Designing a minibinder for a Chlorobiota nucleotidyltransferase family protein

A loop tyrosine, offering both an aromatic ring and a hydroxyl, marks this site on the target, a nucleotidyltransferase family protein from a Chlorobiota bacterium.

Target sequence: MPVFDLLKRITGIFKSLNIPYMLSGSMAMNFYSVTRATRDIDIVVHIQEKNIENFISNLNDFYFNKETIKKEIRKKGMFNIIDFKSGFKVDIIILKDTDYFLQAFKNKKISNELGYEIYVISLEDLILSKILWIQQLQSEKQKEDIKMLLNSDNIDIQYINKWINNLNLNTFGLI

Starting binder, 69 residues: MSAREILKNIFRNIPSEDARALSQRLKDEGFFPIVPETVDEAHAALDKLSDAQLSAALKVAPKVLRGRQ

Folding the sequences together gives this model.
Amino acid sequence: MPVFDLLKRITGIFKSLNIPYMLSGSMAMNFYSVTRATRDIDIVVHIQEKNIENFISNLNDFYFNKETIKKEIRKKGMFNIIDFKSGFKVDIIILKDTDYFLQAFKNKKISNELGYEIYVISLEDLILSKILWIQQLQSEKQKEDIKMLLNSDNIDIQYINKWINNLNLNTFGLI
Amino acid sequence: MSAREILKNIFRNIPSEDARALSQRLKDEGFFPIVPETVDEAHAALDKLSDAQLSAALKVAPKVLRGRQ
């Protein structure tokens, strides 16, 4: 599967550079028994400005804009890179320095389901990440993803409700 | 994954300014008869190419895009 080959390559880069990361987005749903055919990879990374040049030097197989990468890392935003081998997009999201995003990053899980170690967003934080997304743009696709994830066993619903209340999130009736 | 699929993904995912530059280069090299103006038009143009043409076009794309980084 080309997208899983890309996932291995990009997470391998972060591992080799000792850049902490966690897989998020629709690809992460596959680790929670919700199959999604997605061509996009979303990764939250904790990267410092001093590591920008070393990170860029490892992107030989990717199309990227160097000035965009520098700008987004500095402002804790996001940018994408495009894999020349597949044409697939990787969205790199810079870890925000707020209580919630730091907690979500701390909660990341190690998975070996793919035959190698990969850090993945927790189930509860994946649900919260999709709720955060629909604050900006309502999407029936994202709402359906939330519903499907909520059907999982052993959800810490008290944790989710805590952050919904703390962040004053509109759940649109989904929770 | 086929060269057609890879090129279609590239056109879908790169910024529109870069897609125009790639389209122009592929026209100049004789792969496209006219410059496509949309992703759908670029995809239709790619569907008209042979596998050999697609393999050659796929070698061109990094050259164009790396020059724009």

All structures and binding effects here are computed, not measured. The tyrosine is the target's Y63, and the site also includes its stretch from I82 to K89. Swaps are always in the binder, and the residues contacted are always the target's.

Design 1. In the starting binder, M1 rests on P2, S86 and F88, I6 in helix 1 on K85 and S86, and L65 in helix 4 on Y63 and F84. What follows from M to N at position 1, I to L at position 6 and L to F at position 65?

Prediction: Binding is predicted to weaken greatly, so the start remains the running best. No reliable pose emerges to show which swap is responsible.

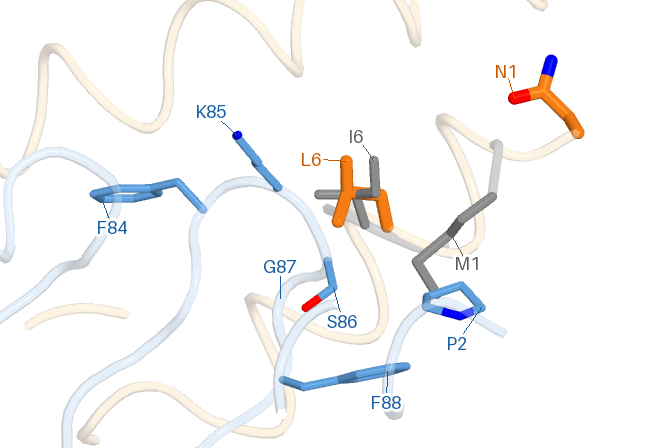
M to N at position 1 and I to L at position 6 near target P2, S86 and F88, with old side chains gray, new ones orange and target residues blue. Dashes in these pictures mark polar contacts in a single prediction; a bond that most other predictions lack is treated as absent in the text.

Design 2. Loop residue I14 lies against Y63 and I82. In helix 4, R66 hydrogen-bonds to the N60 backbone and leans on F84, while R68 has no lasting contact. How do I to M at position 14, R to G at position 66 and R to M at position 68 fare?

Prediction: They are expected to hurt and are dropped. M14 only grazes I82, and neither G66 nor M68 holds the target. Lost packing is a likely cause.

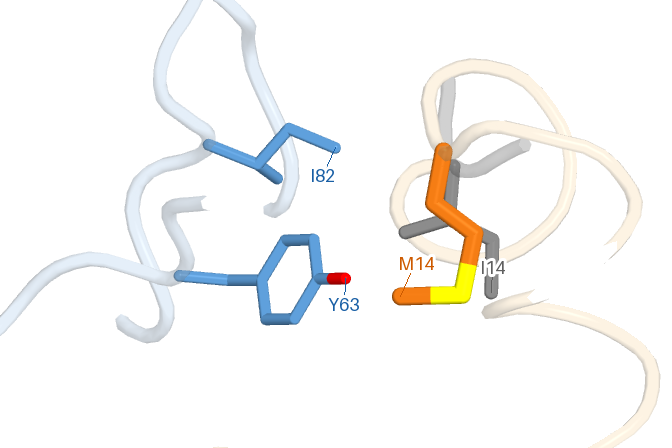
I to M at position 14, with target Y63 and I82.

Design 3. Loop residue P15 rests on Y63, and S16 in helix 2 has no regular partner. Terminal Q69 hydrogen-bonds to the F62 and F64 backbone and lies against Y63 and F64. What about P to N at position 15, S to E at position 16 and Q to R at position 69?

Prediction: The set is predicted to strengthen binding, giving a new running best. N15 hydrogen-bonds to Y63, and E16 stays free. R69 bonds to the backbone of L59, N60 and F62 while resting on F64. Arginine's spread of hydrogen-bond donors plausibly suits this loop's carbonyls, though its effect is not isolated.

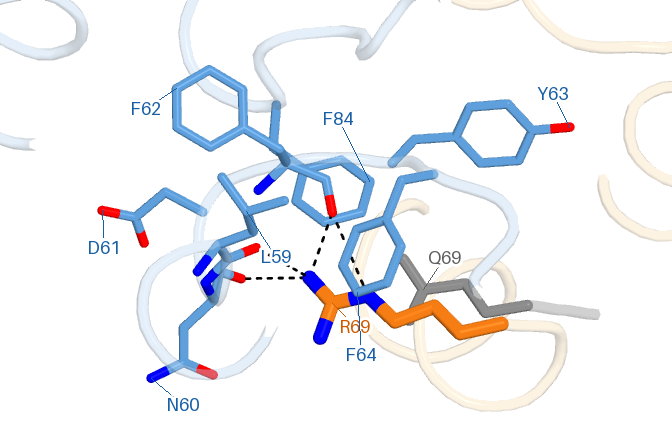
Q to R at position 69, with target L59, N60, F62 and F64.

Design 4. I10 in helix 1 brushes F84 and G87, while R69 engages L59, N60, F62 and F64. What happens with I to N at position 10 and R to K at position 69?

Prediction: This pair is computed to be highly unfavorable and is discarded. No dependable pose is found. Positive charge alone may not suffice at 69, or a polar residue at 10 may disturb the binder's fold.

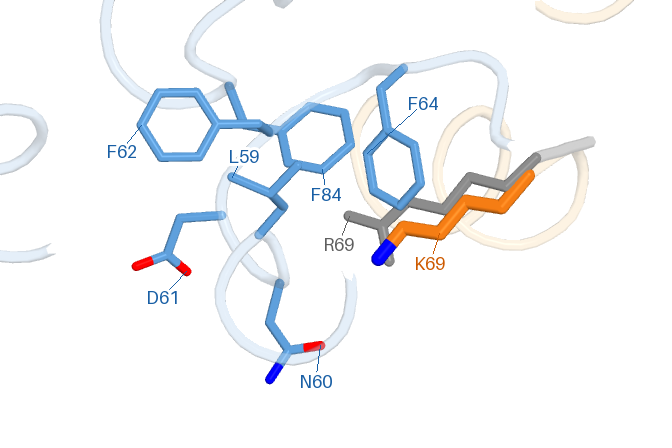
R to K at position 69, with target L59, N60 and F62.

Design 5. M1 touches P2, S86 and F88. In helix 4, P62 and R66 meet F84, and R66 also bonds to the N60 backbone. What do M to Q at position 1, P to L at position 62 and R to K at position 66 do?

Prediction: Binding is expected to stay about the same, and the running best stands. Q1 touches P2 and S86, bonding to the latter's backbone, and L62 and K66 still meet F84. Packing gained elsewhere may offset hydrogen bonds lost at binder positions 15 and 66.

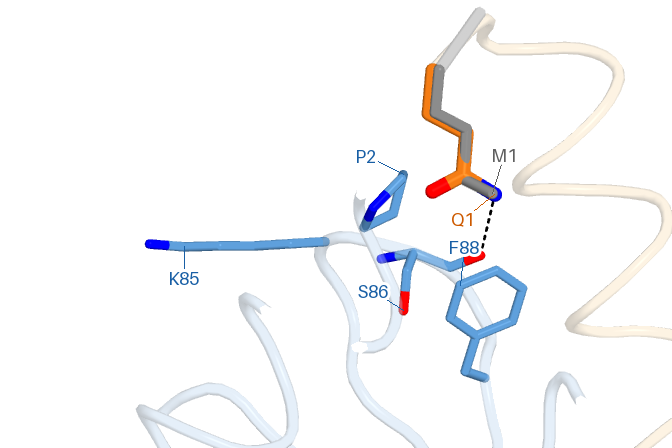
M to Q at position 1, with target P2, S86 and F88.

Design 6. I6 lies against K85 and S86, R12 in helix 1 sits near the like-charged R39, and R69 engages the target loop from L59 to F64. What comes of I to F at position 6, R to K at position 12 and R to S at position 69?

Prediction: They are predicted to destabilize the complex severely and are not kept. The binder's placement becomes uncertain. Serine probably cannot span arginine's contacts, and phenylalanine may crowd its neighbors.

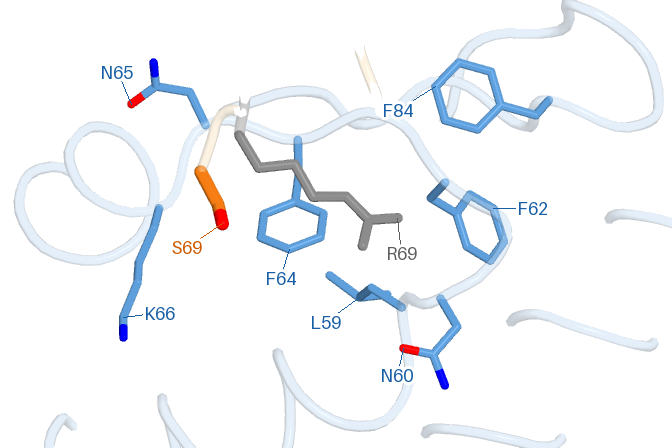
R to S at position 69, with target N60, F62 and F64.

Design 7. R66 contacts the N60 backbone and F84, while R69 bonds to the L59, N60 and F62 backbone and rests on F64. How do R to Q at position 66 and R to V at position 69 compare?

Prediction: The pair is expected to hurt badly and is dropped. Q66 preserves its predecessor's contacts, but V69 retains only F64, and N15 loses its backbone hydrogen bond with Y63. This points to R69's hydrogen bonds as the likely main loss.

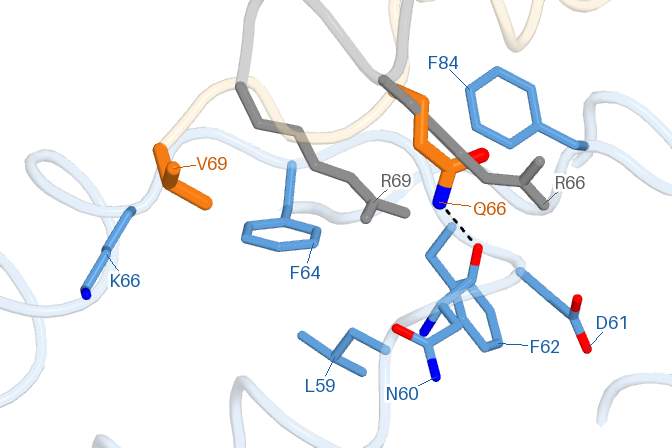
R to Q at position 66 and R to V at position 69, with target N60, F64 and F84.

Design 8. Neither I34, in a loop, nor V64, in helix 4, keeps contact with the target. What results from I to D at position 34 and V to F at position 64?

Prediction: The pair is computed to be favorable and enters the running best. Neither new residue holds the target, so their contacts do not explain the gain. An effect on the binder's own fold is possible.

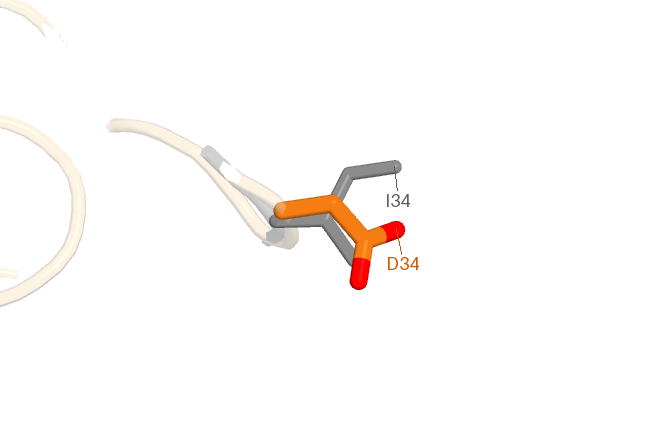
I to D at position 34, with no target residue near enough to draw.

Design 9. I14 rests on Y63, and D18 in helix 2 both touches and hydrogen-bonds to it. R66 contacts N60 and F84 and now forms a salt bridge with D61. What about I to T at position 14, D to Y at position 18 and R to Y at position 66?

Prediction: Binding is predicted to weaken sharply, leaving the running best unchanged. Without a trustworthy pose, disrupted contacts around target Y63 and D61 are only a plausible explanation.

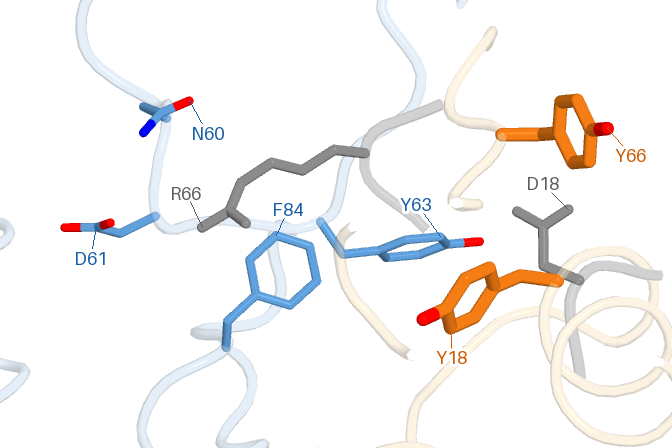
D to Y at position 18 and R to Y at position 66, laid onto the earlier design's pose, with target D61, Y63 and F84.

Design 10. N15 hydrogen-bonds to Y63. In helix 4, A52 has no lasting contact and P62 sits on F84. What follows from N to P at position 15, A to D at position 52 and P to R at position 62?

Prediction: Together they are predicted to stabilize the complex, and this becomes the running best. R62 keeps the F84 packing and adds hydrogen bonds to the F84 and K85 backbone. P15 merely skims Y63, and D52 stays free. The new bonds may outweigh those lost, though no swap is tested alone.

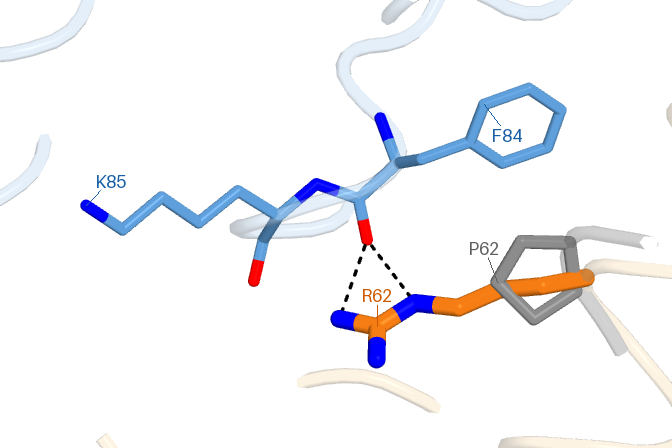
P to R at position 62, with target F84 and K85.

Design 11. I10 grazes G87, L65 covers Y63 and F84, and R69 adds Y63 packing to its loop contacts. How do I to H at position 10, L to I at position 65 and R to V at position 69 fare?

Prediction: The set is computed to be strongly unfavorable and is discarded. H10 bonds to the F84 backbone, I65 keeps leucine's partners, and V69 touches Y63, F64 and F84. These contacts apparently cannot make up for R69's hydrogen bonds and packing lost elsewhere.

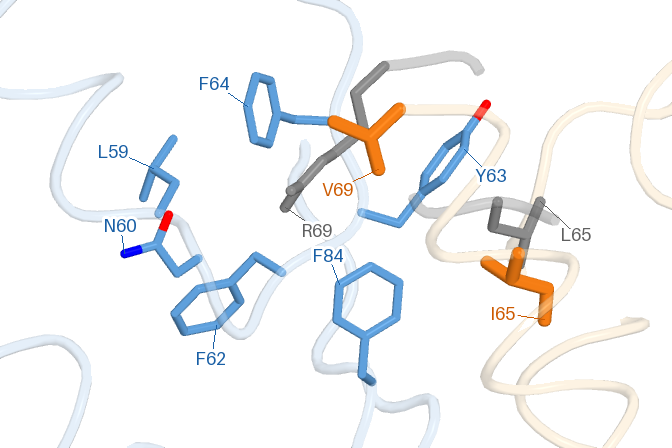
L to I at position 65 and R to V at position 69, with target Y63, F64 and F84.

Design 12. M1 meets P2, S86 and F88, I6 meets K85 and S86, and R66 now touches only F84. What happens with M to G at position 1, I to L at position 6 and R to H at position 66?

Prediction: They are expected to hurt greatly, so the running best stays. L6 keeps isoleucine's partners, but G1 lets go and H66 hardly reaches F84. Reduced packing at both ends of the chain is the likely cost.

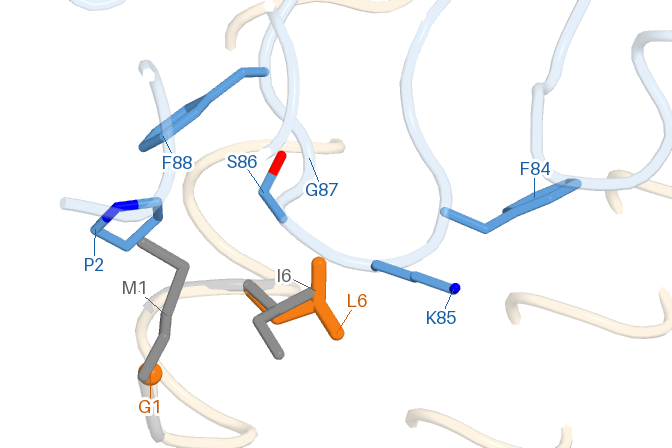
M to G at position 1 and I to L at position 6, with target P2, K85, S86 and F88.

Design 13. P15 skims Y63, D18 touches and hydrogen-bonds to it, and L65 covers Y63 and F84. What do P to E at position 15, D to R at position 18 and L to M at position 65 do?

Prediction: Much weaker binding is predicted, and the swaps are dropped. R18 touches Y63 without the hydrogen bond, E15 gains one to it, and M65 keeps the packing. Such similar contacts do not readily explain so large a loss.

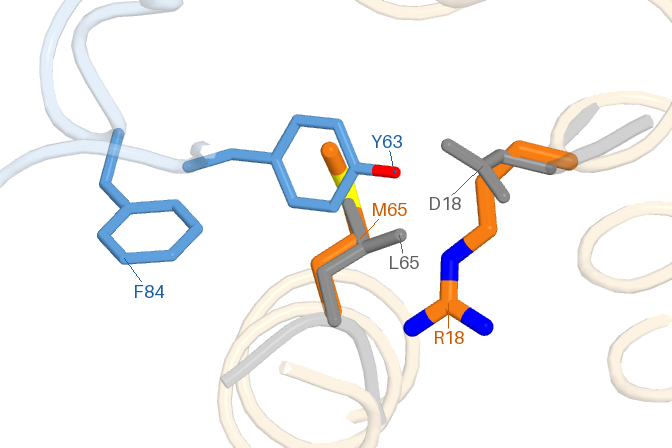
D to R at position 18 and L to M at position 65, with target Y63 and F84.

Design 14. R12 sits near R39, R62 bonds to the F84 and K85 backbone, and R69 to that of L59, N60 and F62. What comes of R to Y at position 12, R to L at position 62 and R to S at position 69?

Prediction: The set is predicted to destabilize the complex and is not kept. Y12 has no regular partner, L62 only rests on F84, and S69 bonds only to the F64 backbone. Lost hydrogen bonds probably outweigh any relief of charge repulsion.

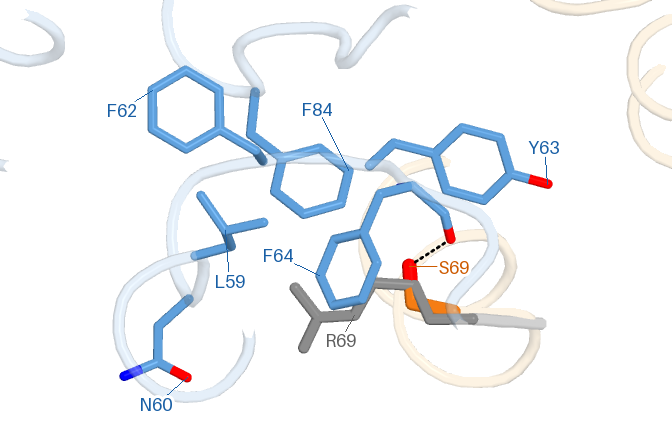
R to S at position 69, with target L59, N60, F62 and F64.

Design 15. I6 lies against K85 and S86, and I10 brushes G87. What results from I to P at position 6 and I to V at position 10?

Prediction: This pair is computed to be very unfavorable and is dropped. V10 still brushes G87, but P6 retains only S86, and M1 loses its packing. Proline may distort helix 1 and displace the chain's beginning.

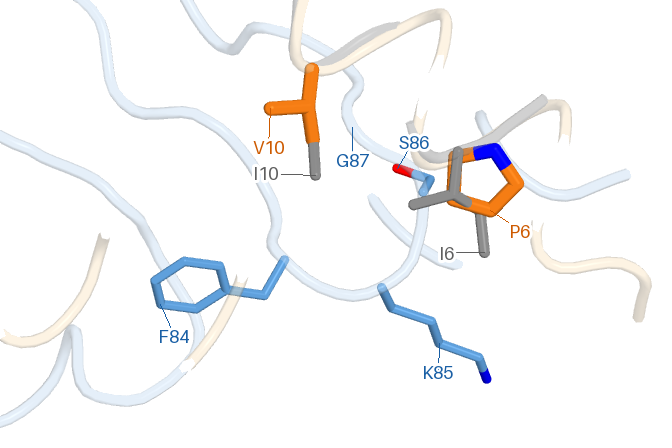
I to P at position 6 and I to V at position 10, with target K85, S86 and G87.

Design 10 is the best overall, predicted to bind far better than the start. It carries the new binder residues E16, D34, D52, R62, F64 and R69.

Final sequence: MSAREILKNIFRNIPEEDARALSQRLKDEGFFPDVPETVDEAHAALDKLSDDQLSAALKVARKFLRGRR

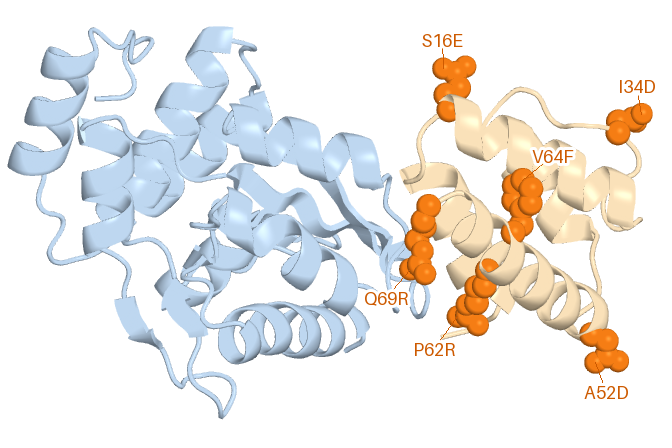
The final complex, with the target pale blue, the binder pale orange and side chains that differ from the start as orange spheres.

The predictions favor long hydrogen-bond donors that reach the target's loop backbones: R69 for L59, N60 and F62, and R62 for F84 and K85. They also favor surrounding target Y63 with nonpolar I14 and L65 and hydrogen-bonding D18, and keeping a long side chain at binder position 66 against F84. Along target K85 to F88, the favored binder keeps isoleucine at 6, methionine or perhaps glutamine at 1, and the backbone-bonding N9 and N13, which are never varied.

Because swaps come in groups, each assignment is an inference. The predictions argue most consistently against replacing R69, and also against glycine at binder positions 1 or 66, proline in helix 1, and disturbing the binder's I6, I10, I14, D18 or L65.